# Mutating a minibinder against a carboxymuconolactone decarboxylase-like domain-containing protein

Bacterial target: MYEMKNLTKFKKLGELAPEAFQGFMAFDEAAFKPGAIPLKYKELMAVAVALTTQCPYCIEIHATKARKAGATEQELAETTLVAAALRAGGAMTHGTHALE

Starting binder: SLYEMIIRFFEDLLDVAKDMLERAIEDRDDPDRSPEEIAEAEAAIEHLEEAIEAFEEEIEETKRELAEEEAAAQ

Structure prediction before any mutation:
Amino acid sequence: MYEMKNLTKFKKLGELAPEAFQGFMAFDEAAFKPGAIPLKYKELMAVAVALTTQCPYCIEIHATKARKAGATEQELAETTLVAAALRAGGAMTHGTHALE
Amino acid sequence: SLYEMIIRFFEDLLDVAKDMLERAIEDRDDPDRSPEEIAEAEAAIEHLEEAIEAFEEEIEETKRELAEEEAAAQ
């Protein structure tokens, strides 16, 4: 059972491992800066990744950020189907290893 | 600094949680919602209000710790 308030424990993680935590935060901030790919699409990419890693917090956070950046429900639905297609495609591709 | 990054992290989460709360309230108040959907929205509101309070408390505590750290360094 995942409650969003449990993310307050990230403060303790940063206090116990400050160098690594600061590096991670800086990397994450840089990865999501708008650039050749506008922020909306970076957040939709993050939603697709989160759906395949099945991280509930990541899905909620990045879907919310995508909406704030202008993503529509249709764009989120299409993002979901792309993630699903790649998961299914992975199984199809690996299925060749199960056949003789 | 570490505390400055922690404060920024929680401020970002706070903004996200507030947007999620606004959406949950819209869902609760939508006259086309089923009783089950309304109950889910009400549970989400309570959950998000708890998270928002927790993030606000951590931000304020961390700001105090940052101020104490800066004062000790002077």
């Amino acid at each position: 059972m995942y409650e969003m308030k449990n993310l307050t424990k990230f403060k303790k993680l940063g206090e116990l491992a400050p160098e690594a935590f600061q590096g991670f935060m800086a990397f994450d901030e840089a990865a999501f800066k708008p650039g050749a790919i506008p922020l909306k699409y970076k957040e939709l990419m993050a939603v697709a990744v989160a759906l395949t890693t099945q991280c509930p917090y990541c899905i909620e956070i990045h879907a919310t950020k995508a909406r704030k950046a202008g993503a529509t429900e249709q764009e989120l639905a299409e993002t979901t189907l792309v993630a699903a297609a790649l998961r299914a495609g992975g199984a199809m591709t690996h299925g060749t290893h199960a056949l003789e | 600094s570490l505390y400055e990054m922690i404060i920024r992290f929680f401020e970002d989460l706070l903004d996200v949680a507030k947007d999620m709360l606004e959406r949950a309230i819209e869902d609760r108040d939508d006259p086309d919602r089923s009783p089950e959907e309304i109950a889910e929205a009400e549970a989400a509101i309570e959950h998000l209000e708890e998270a928002i309070e927790a993030f606000e408390e951590e931000i304020e505590e961390t700001k105090r710790e940052l101020a104490e750290e800066e004062a000790a360094a002077q």

Nothing here is measured: all structures and effects on binding are computed predictions.

## Tyrosine in place of Ala54, glutamate in place of Thr62

Is this pair of binder mutations a predicted gain, loss or wash?

Result: A large loss. Ala54 only grazes the target, while Thr62 hydrogen-bonds to target Lys11. The mutant cannot be placed reliably, so its contacts cannot explain the loss.

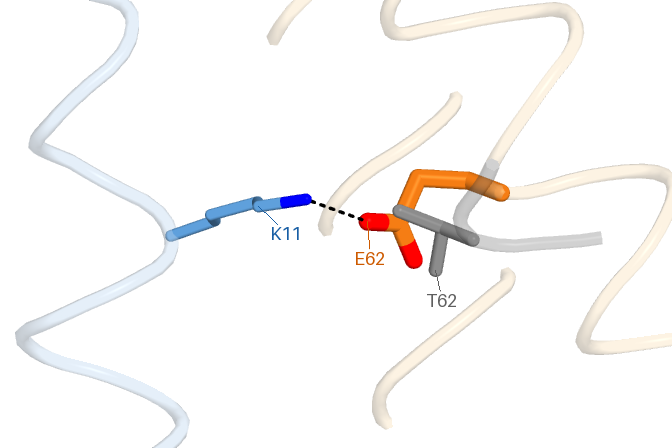
Glutamate (orange) in place of Thr62 (gray), with target Lys11 (blue). The close-ups each come from a single predicted structure, whose polar contacts are dashed; the discussion ignores those that don't recur across predictions.

## Leucine in place of Ser1, glutamine in place of Glu65

Is this mutant predicted to bind worse than the starting design?

Result: No, about the same. Either first residue merely brushes target Gln22. Gln65 trades a salt bridge to target Lys11 for a hydrogen bond, but removes a like charge near target Glu15. The starting design stays.

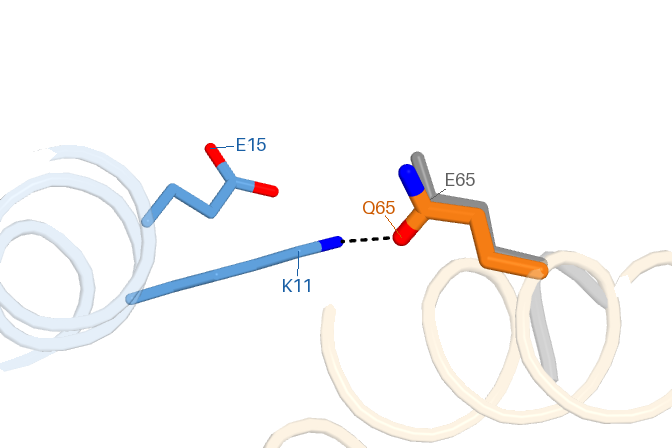
Glutamine in place of Glu65, with target Lys11 and Glu15.

## Isoleucine in place of Ala17

Does isoleucine make predicted binding less effective?

Result: No, more effective, and it is kept. Both side chains rest against target Met4, but the larger isoleucine probably buries that greasy residue better. The gain comes despite binder Asp19 losing its salt bridge to target Lys68.

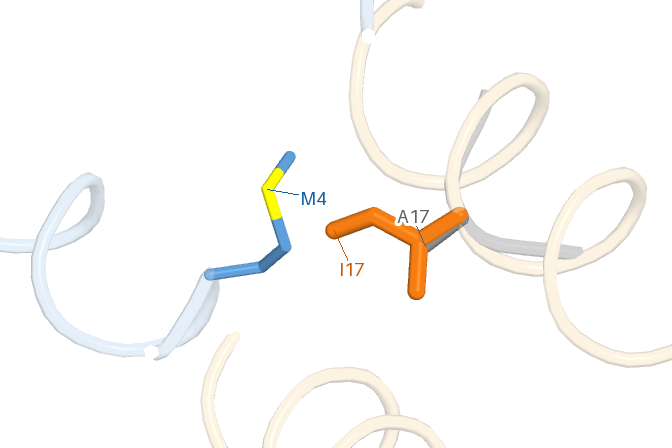
Isoleucine in place of Ala17, with target Met4.

## Glutamine in place of Glu65

Alone, is this glutamine a predicted gain, loss or wash?

Result: A wash, so Glu65 stays. The salt bridge to target Lys11 again becomes a hydrogen bond. Relief from repulsion by target Glu15 may offset the lost attraction.

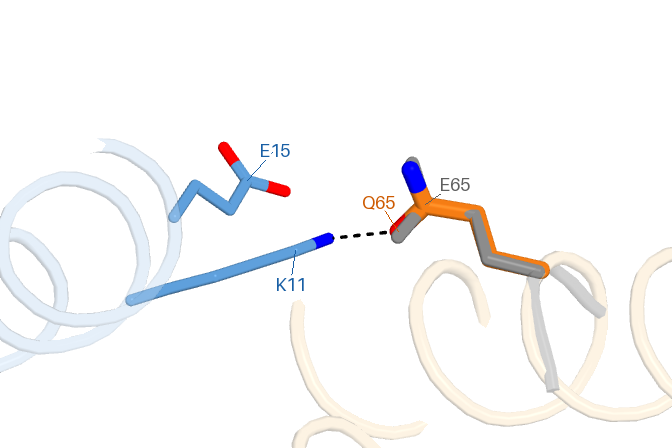
Glutamine in place of Glu65, with target Lys11 and Glu15.

## Tyrosine in place of Leu2, isoleucine in place of Leu13

Is this mutant expected to bind worse than the best design so far?

Result: Yes, worse. Tyr2 reaches target Met25 and hydrogen-bonds to the Gly14 backbone, but gives up leucine's contacts with target Glu15 and Phe21. Position 13 shifts from target Leu7 and Ile61 to target Phe10. Either mutation could be responsible.

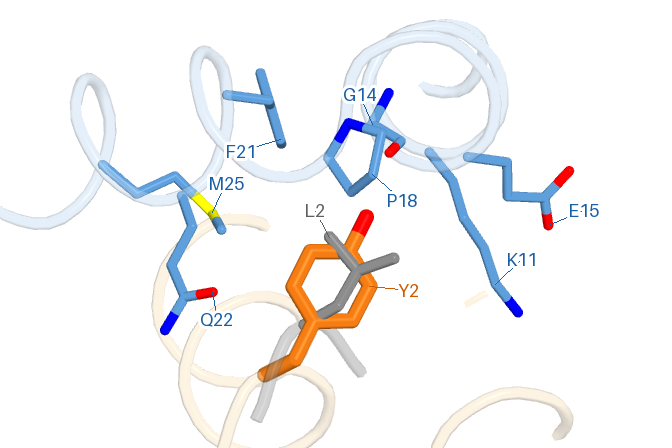
Tyrosine in place of Leu2, with target residues including Gly14, Phe21 and Met25.

## Asparagine in place of Ile6

Does asparagine weaken predicted binding?

Result: Yes, greatly. Ile6 lies against target Lys11, whereas Asn6 meets target Met25, and binder Leu2 loses target Gly14, Glu15 and Phe21. A polar side chain seems to unsettle the surrounding packing.

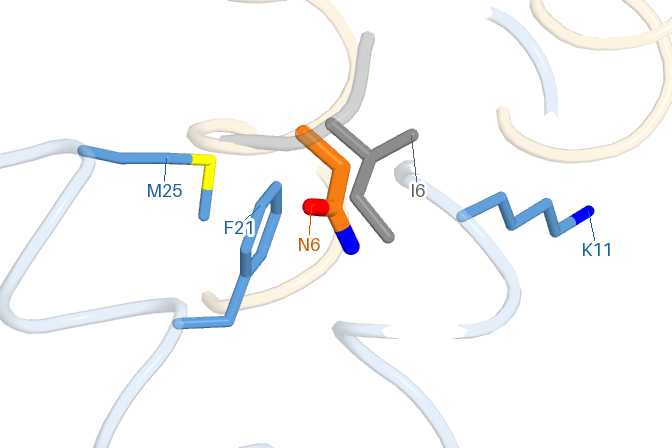
Asparagine in place of Ile6, with target Lys11, Phe21 and Met25.

## Glutamine in place of Glu36

Is removing this charge a computed gain, loss or wash?

Result: A wash, so Glu36 stays. Neither side chain at this second-helix position makes lasting contact with the target.

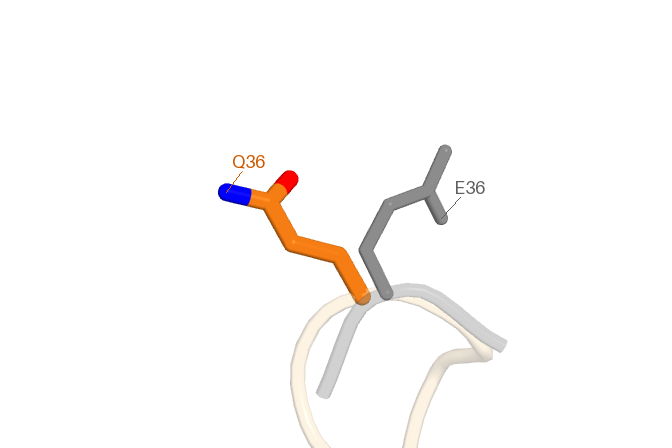
Glutamine in place of Glu36, with no target residue nearby.

## Methionine in place of Phe9, threonine in place of Val16

Is this mutant predicted to bind worse than the best design so far?

Result: No, better, and both mutations are kept. Flexible Met9 retains the ring's contacts with target Phe10 and Met25 and adds Phe21. Thr16 retains target Thr64 and Lys65 and adds Ile61, while binder Asp19 regains its salt bridge. A closer fit along the first helix is plausible, but neither mutation can be credited alone.

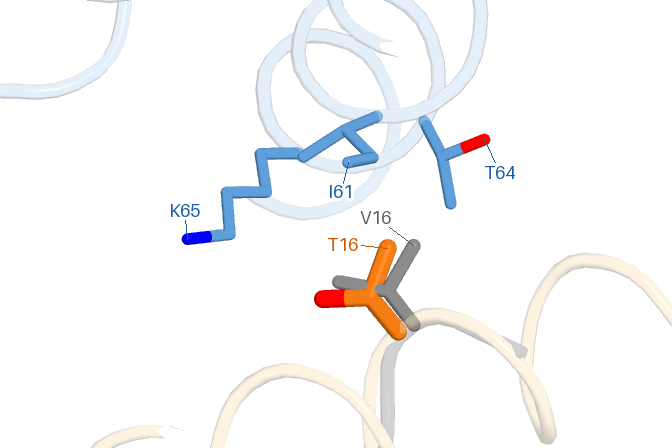
Threonine in place of Val16, with target Ile61, Thr64 and Lys65.

## Methionine in place of Leu13, tryptophan in place of Glu50

Does this pair make modelled binding less effective?

Result: Yes, less effective. Position 13 leaves target Leu7 and Ile61 for target Phe10. Trp50 leans on target Lys5 but cannot form glutamate's salt bridge with it. Either change could be costly.

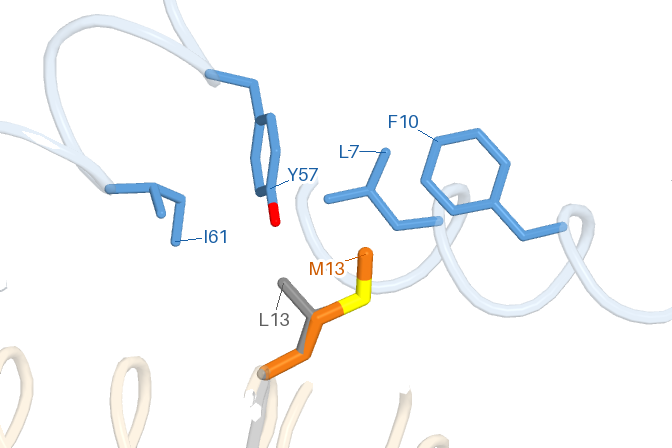
Methionine in place of Leu13, with target Leu7, Phe10, Tyr57 and Ile61.

## Asparagine in place of Leu2

Is asparagine here a predicted gain, loss or wash?

Result: A loss. Leucine covers target Gly14, Glu15, Phe21 and Gln22. Asparagine packs only against Gln22, and its hydrogen bond to the Gly14 backbone apparently fails to compensate.

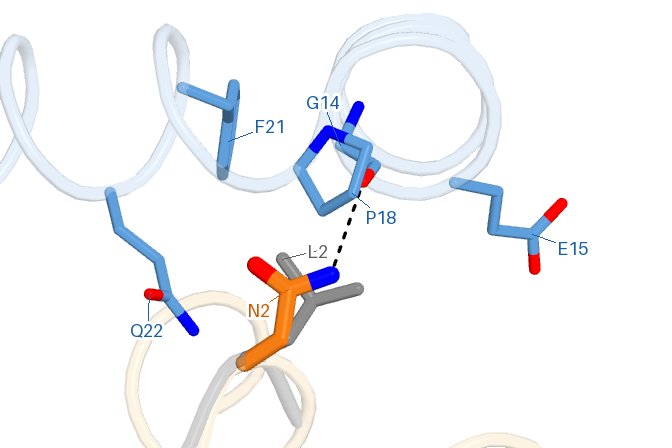
Asparagine in place of Leu2, with target Gly14, Glu15, Pro18, Phe21 and Gln22.

## Tyrosine in place of Ile6

Is the tyrosine mutant expected to bind worse?

Result: Yes, far worse. Tyr6 keeps target Lys11, adds Gly14 and Phe21, and hydrogen-bonds to the Glu15 backbone. However, binder Leu2 loses those same added partners, suggesting that the bulky ring crowds out its neighbour.

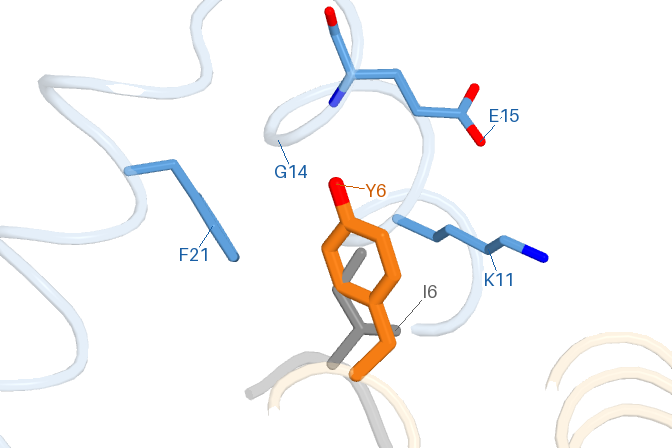
Tyrosine in place of Ile6, with target Lys11, Gly14, Glu15 and Phe21.

## Asparagine in place of His47

Does this second-helix mutation weaken predicted binding?

Result: No, it strengthens it and is kept. Histidine scarcely reaches target Glu3, whereas asparagine hydrogen-bonds to the backbone of target Met1, Tyr2 and Met4. It also joins binder Met20 and Leu48 in packing against Met1. Its amide, both donor and acceptor, probably secures the target's N-terminus.

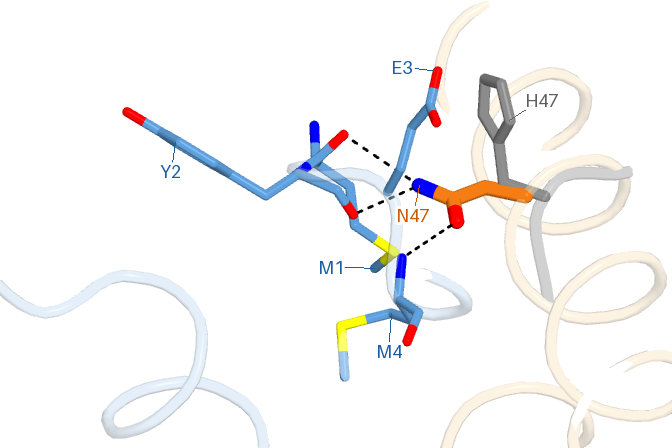
Asparagine in place of His47, with target Met1, Tyr2, Glu3 and Met4.

## Glutamate in place of Asp15

Is the longer acid a predicted gain, loss or wash?

Result: A wash, so Asp15 stays. Aspartate has no stable target partner, while glutamate forms a salt bridge with target Lys68. Binder Asp19 already pairs with that lysine, perhaps leaving little to gain.

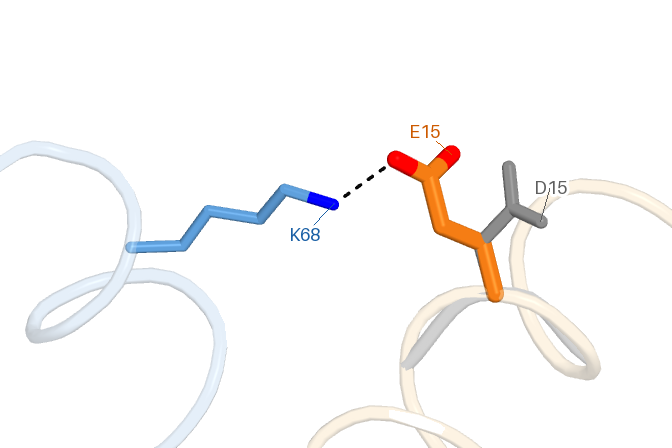
Glutamate in place of Asp15, with target Lys68.

## Valine in place of Asn47, methionine in place of Glu58

Is this mutant predicted to bind worse than the best design so far?

Result: Yes, far worse. Val47 still touches target Met1 but loses the hydrogen bonds to the target's backbone. Met58 lies against target Thr8 and Lys11 without glutamate's salt bridge to the latter. Both remove polar interactions, and their costs cannot be separated.

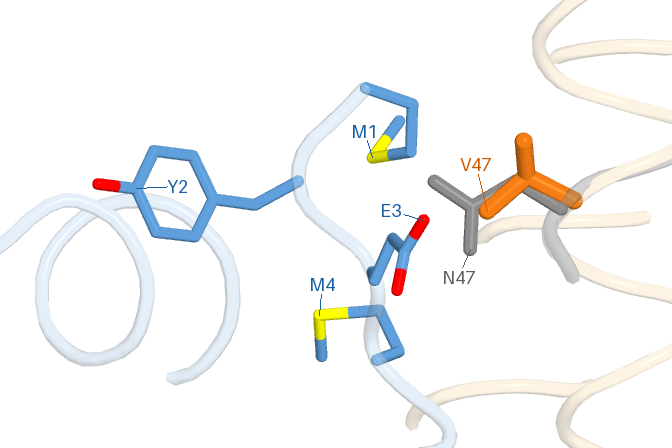
Valine in place of Asn47, with target Met1, Tyr2, Glu3 and Met4.

## Asparagine in place of Leu2, with Asn47 present

Does this mutation weaken predicted binding in the newer design?

Result: Yes, it does. Asn2 again hydrogen-bonds to the backbone of target Gly14, now retaining none of leucine's packing. Nonpolar coverage seems to matter more here.

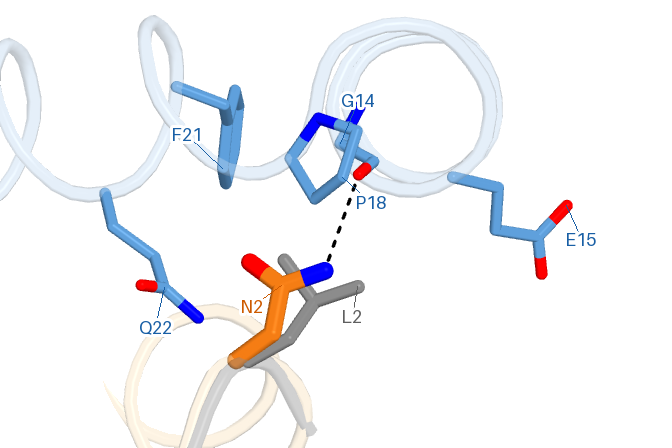
Asparagine in place of Leu2, with target Gly14, Glu15, Pro18, Phe21 and Gln22.

## Serine in place of Glu50

Is serine a computed gain, loss or wash?

Result: A wash, so Glu50 stays. Serine hardly reaches target Lys5, so glutamate's salt bridge there appears dispensable. This hints that the earlier loss with Met13 and Trp50 stems from the methionine or from tryptophan's bulk.

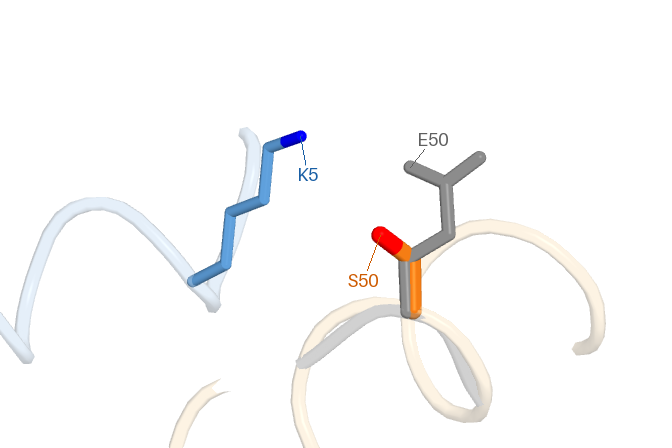
Serine in place of Glu50, with target Lys5.

## Tyrosine in place of Leu13

Is this mutant expected to bind worse?

Result: No, about equally well, and Leu13 stays. Tyrosine reaches target Phe10 while keeping target Leu7 and Ile61, unlike isoleucine or methionine here. Preserving those contacts may be why it is tolerated.

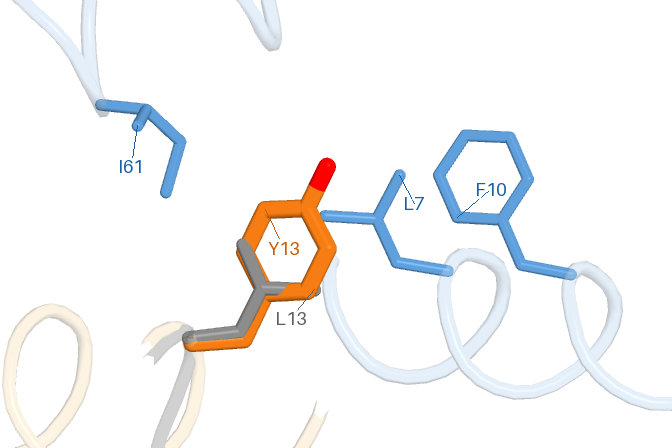
Tyrosine in place of Leu13, with target Leu7, Phe10 and Ile61.

## Tyrosine in place of Phe55

Does the added hydroxyl make predicted binding less effective?

Result: Yes, less effective. Both rings sit against target Leu7 and Thr8. Tyrosine adds a hydrogen bond to the backbone of target Met4, but binder Phe10 loses touch with target Phe10. Accommodating the hydroxyl may cost more than the bond returns.

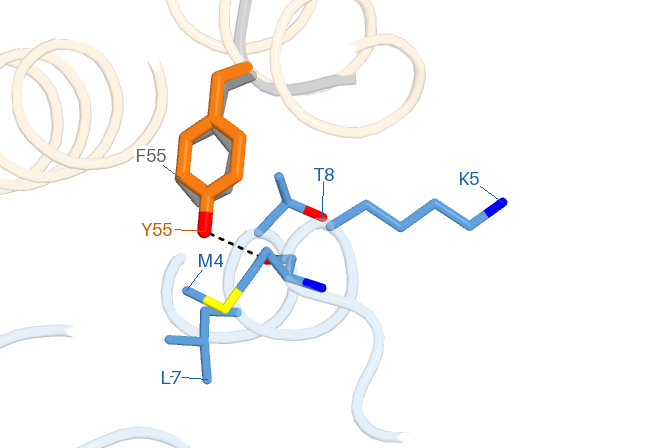
Tyrosine in place of Phe55, with target Met4, Lys5, Leu7 and Thr8.

## What this target wants

The best design overall carries Met9, Thr16, Ile17 and Asn47. Its interface is confidently modelled, and it is predicted to bind far better than the starting design.

Final binder: SLYEMIIRMFEDLLDTIKDMLERAIEDRDDPDRSPEEIAEAEAAIENLEEAIEAFEEEIEETKRELAEEEAAAQ

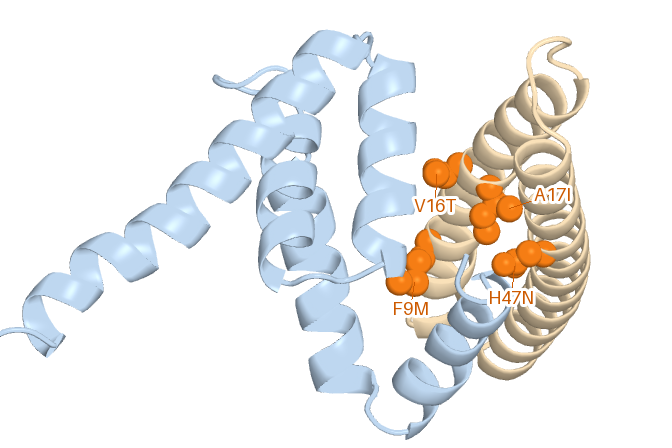
The final complex, with the target pale blue, the binder pale orange and the mutated side chains as orange spheres.

The predictions favor a largely nonpolar face on the binder's first helix. Medium aliphatic side chains, Leu2 and Ile6, suit the patch around target Lys11, Gly14 and Phe21. Position 13 appears to need a residue spanning target Leu7 and Ile61, Ile17 suits target Met4, and Met9 and Thr16 are favored as a pair. On the second helix, the predictions favor an amide at position 47 for the target's N-terminal backbone, and phenylalanine at 55 against target Leu7 and Thr8.

They argue against small polar or bulky aromatic residues at position 6, asparagine at 2, a ring hydroxyl at 55, and making 47 and 58 nonpolar together. Adding or removing a salt bridge at binder position 15, 50 or 65 changes little, and a new hydrogen bond is disfavored when it comes at the expense of existing packing.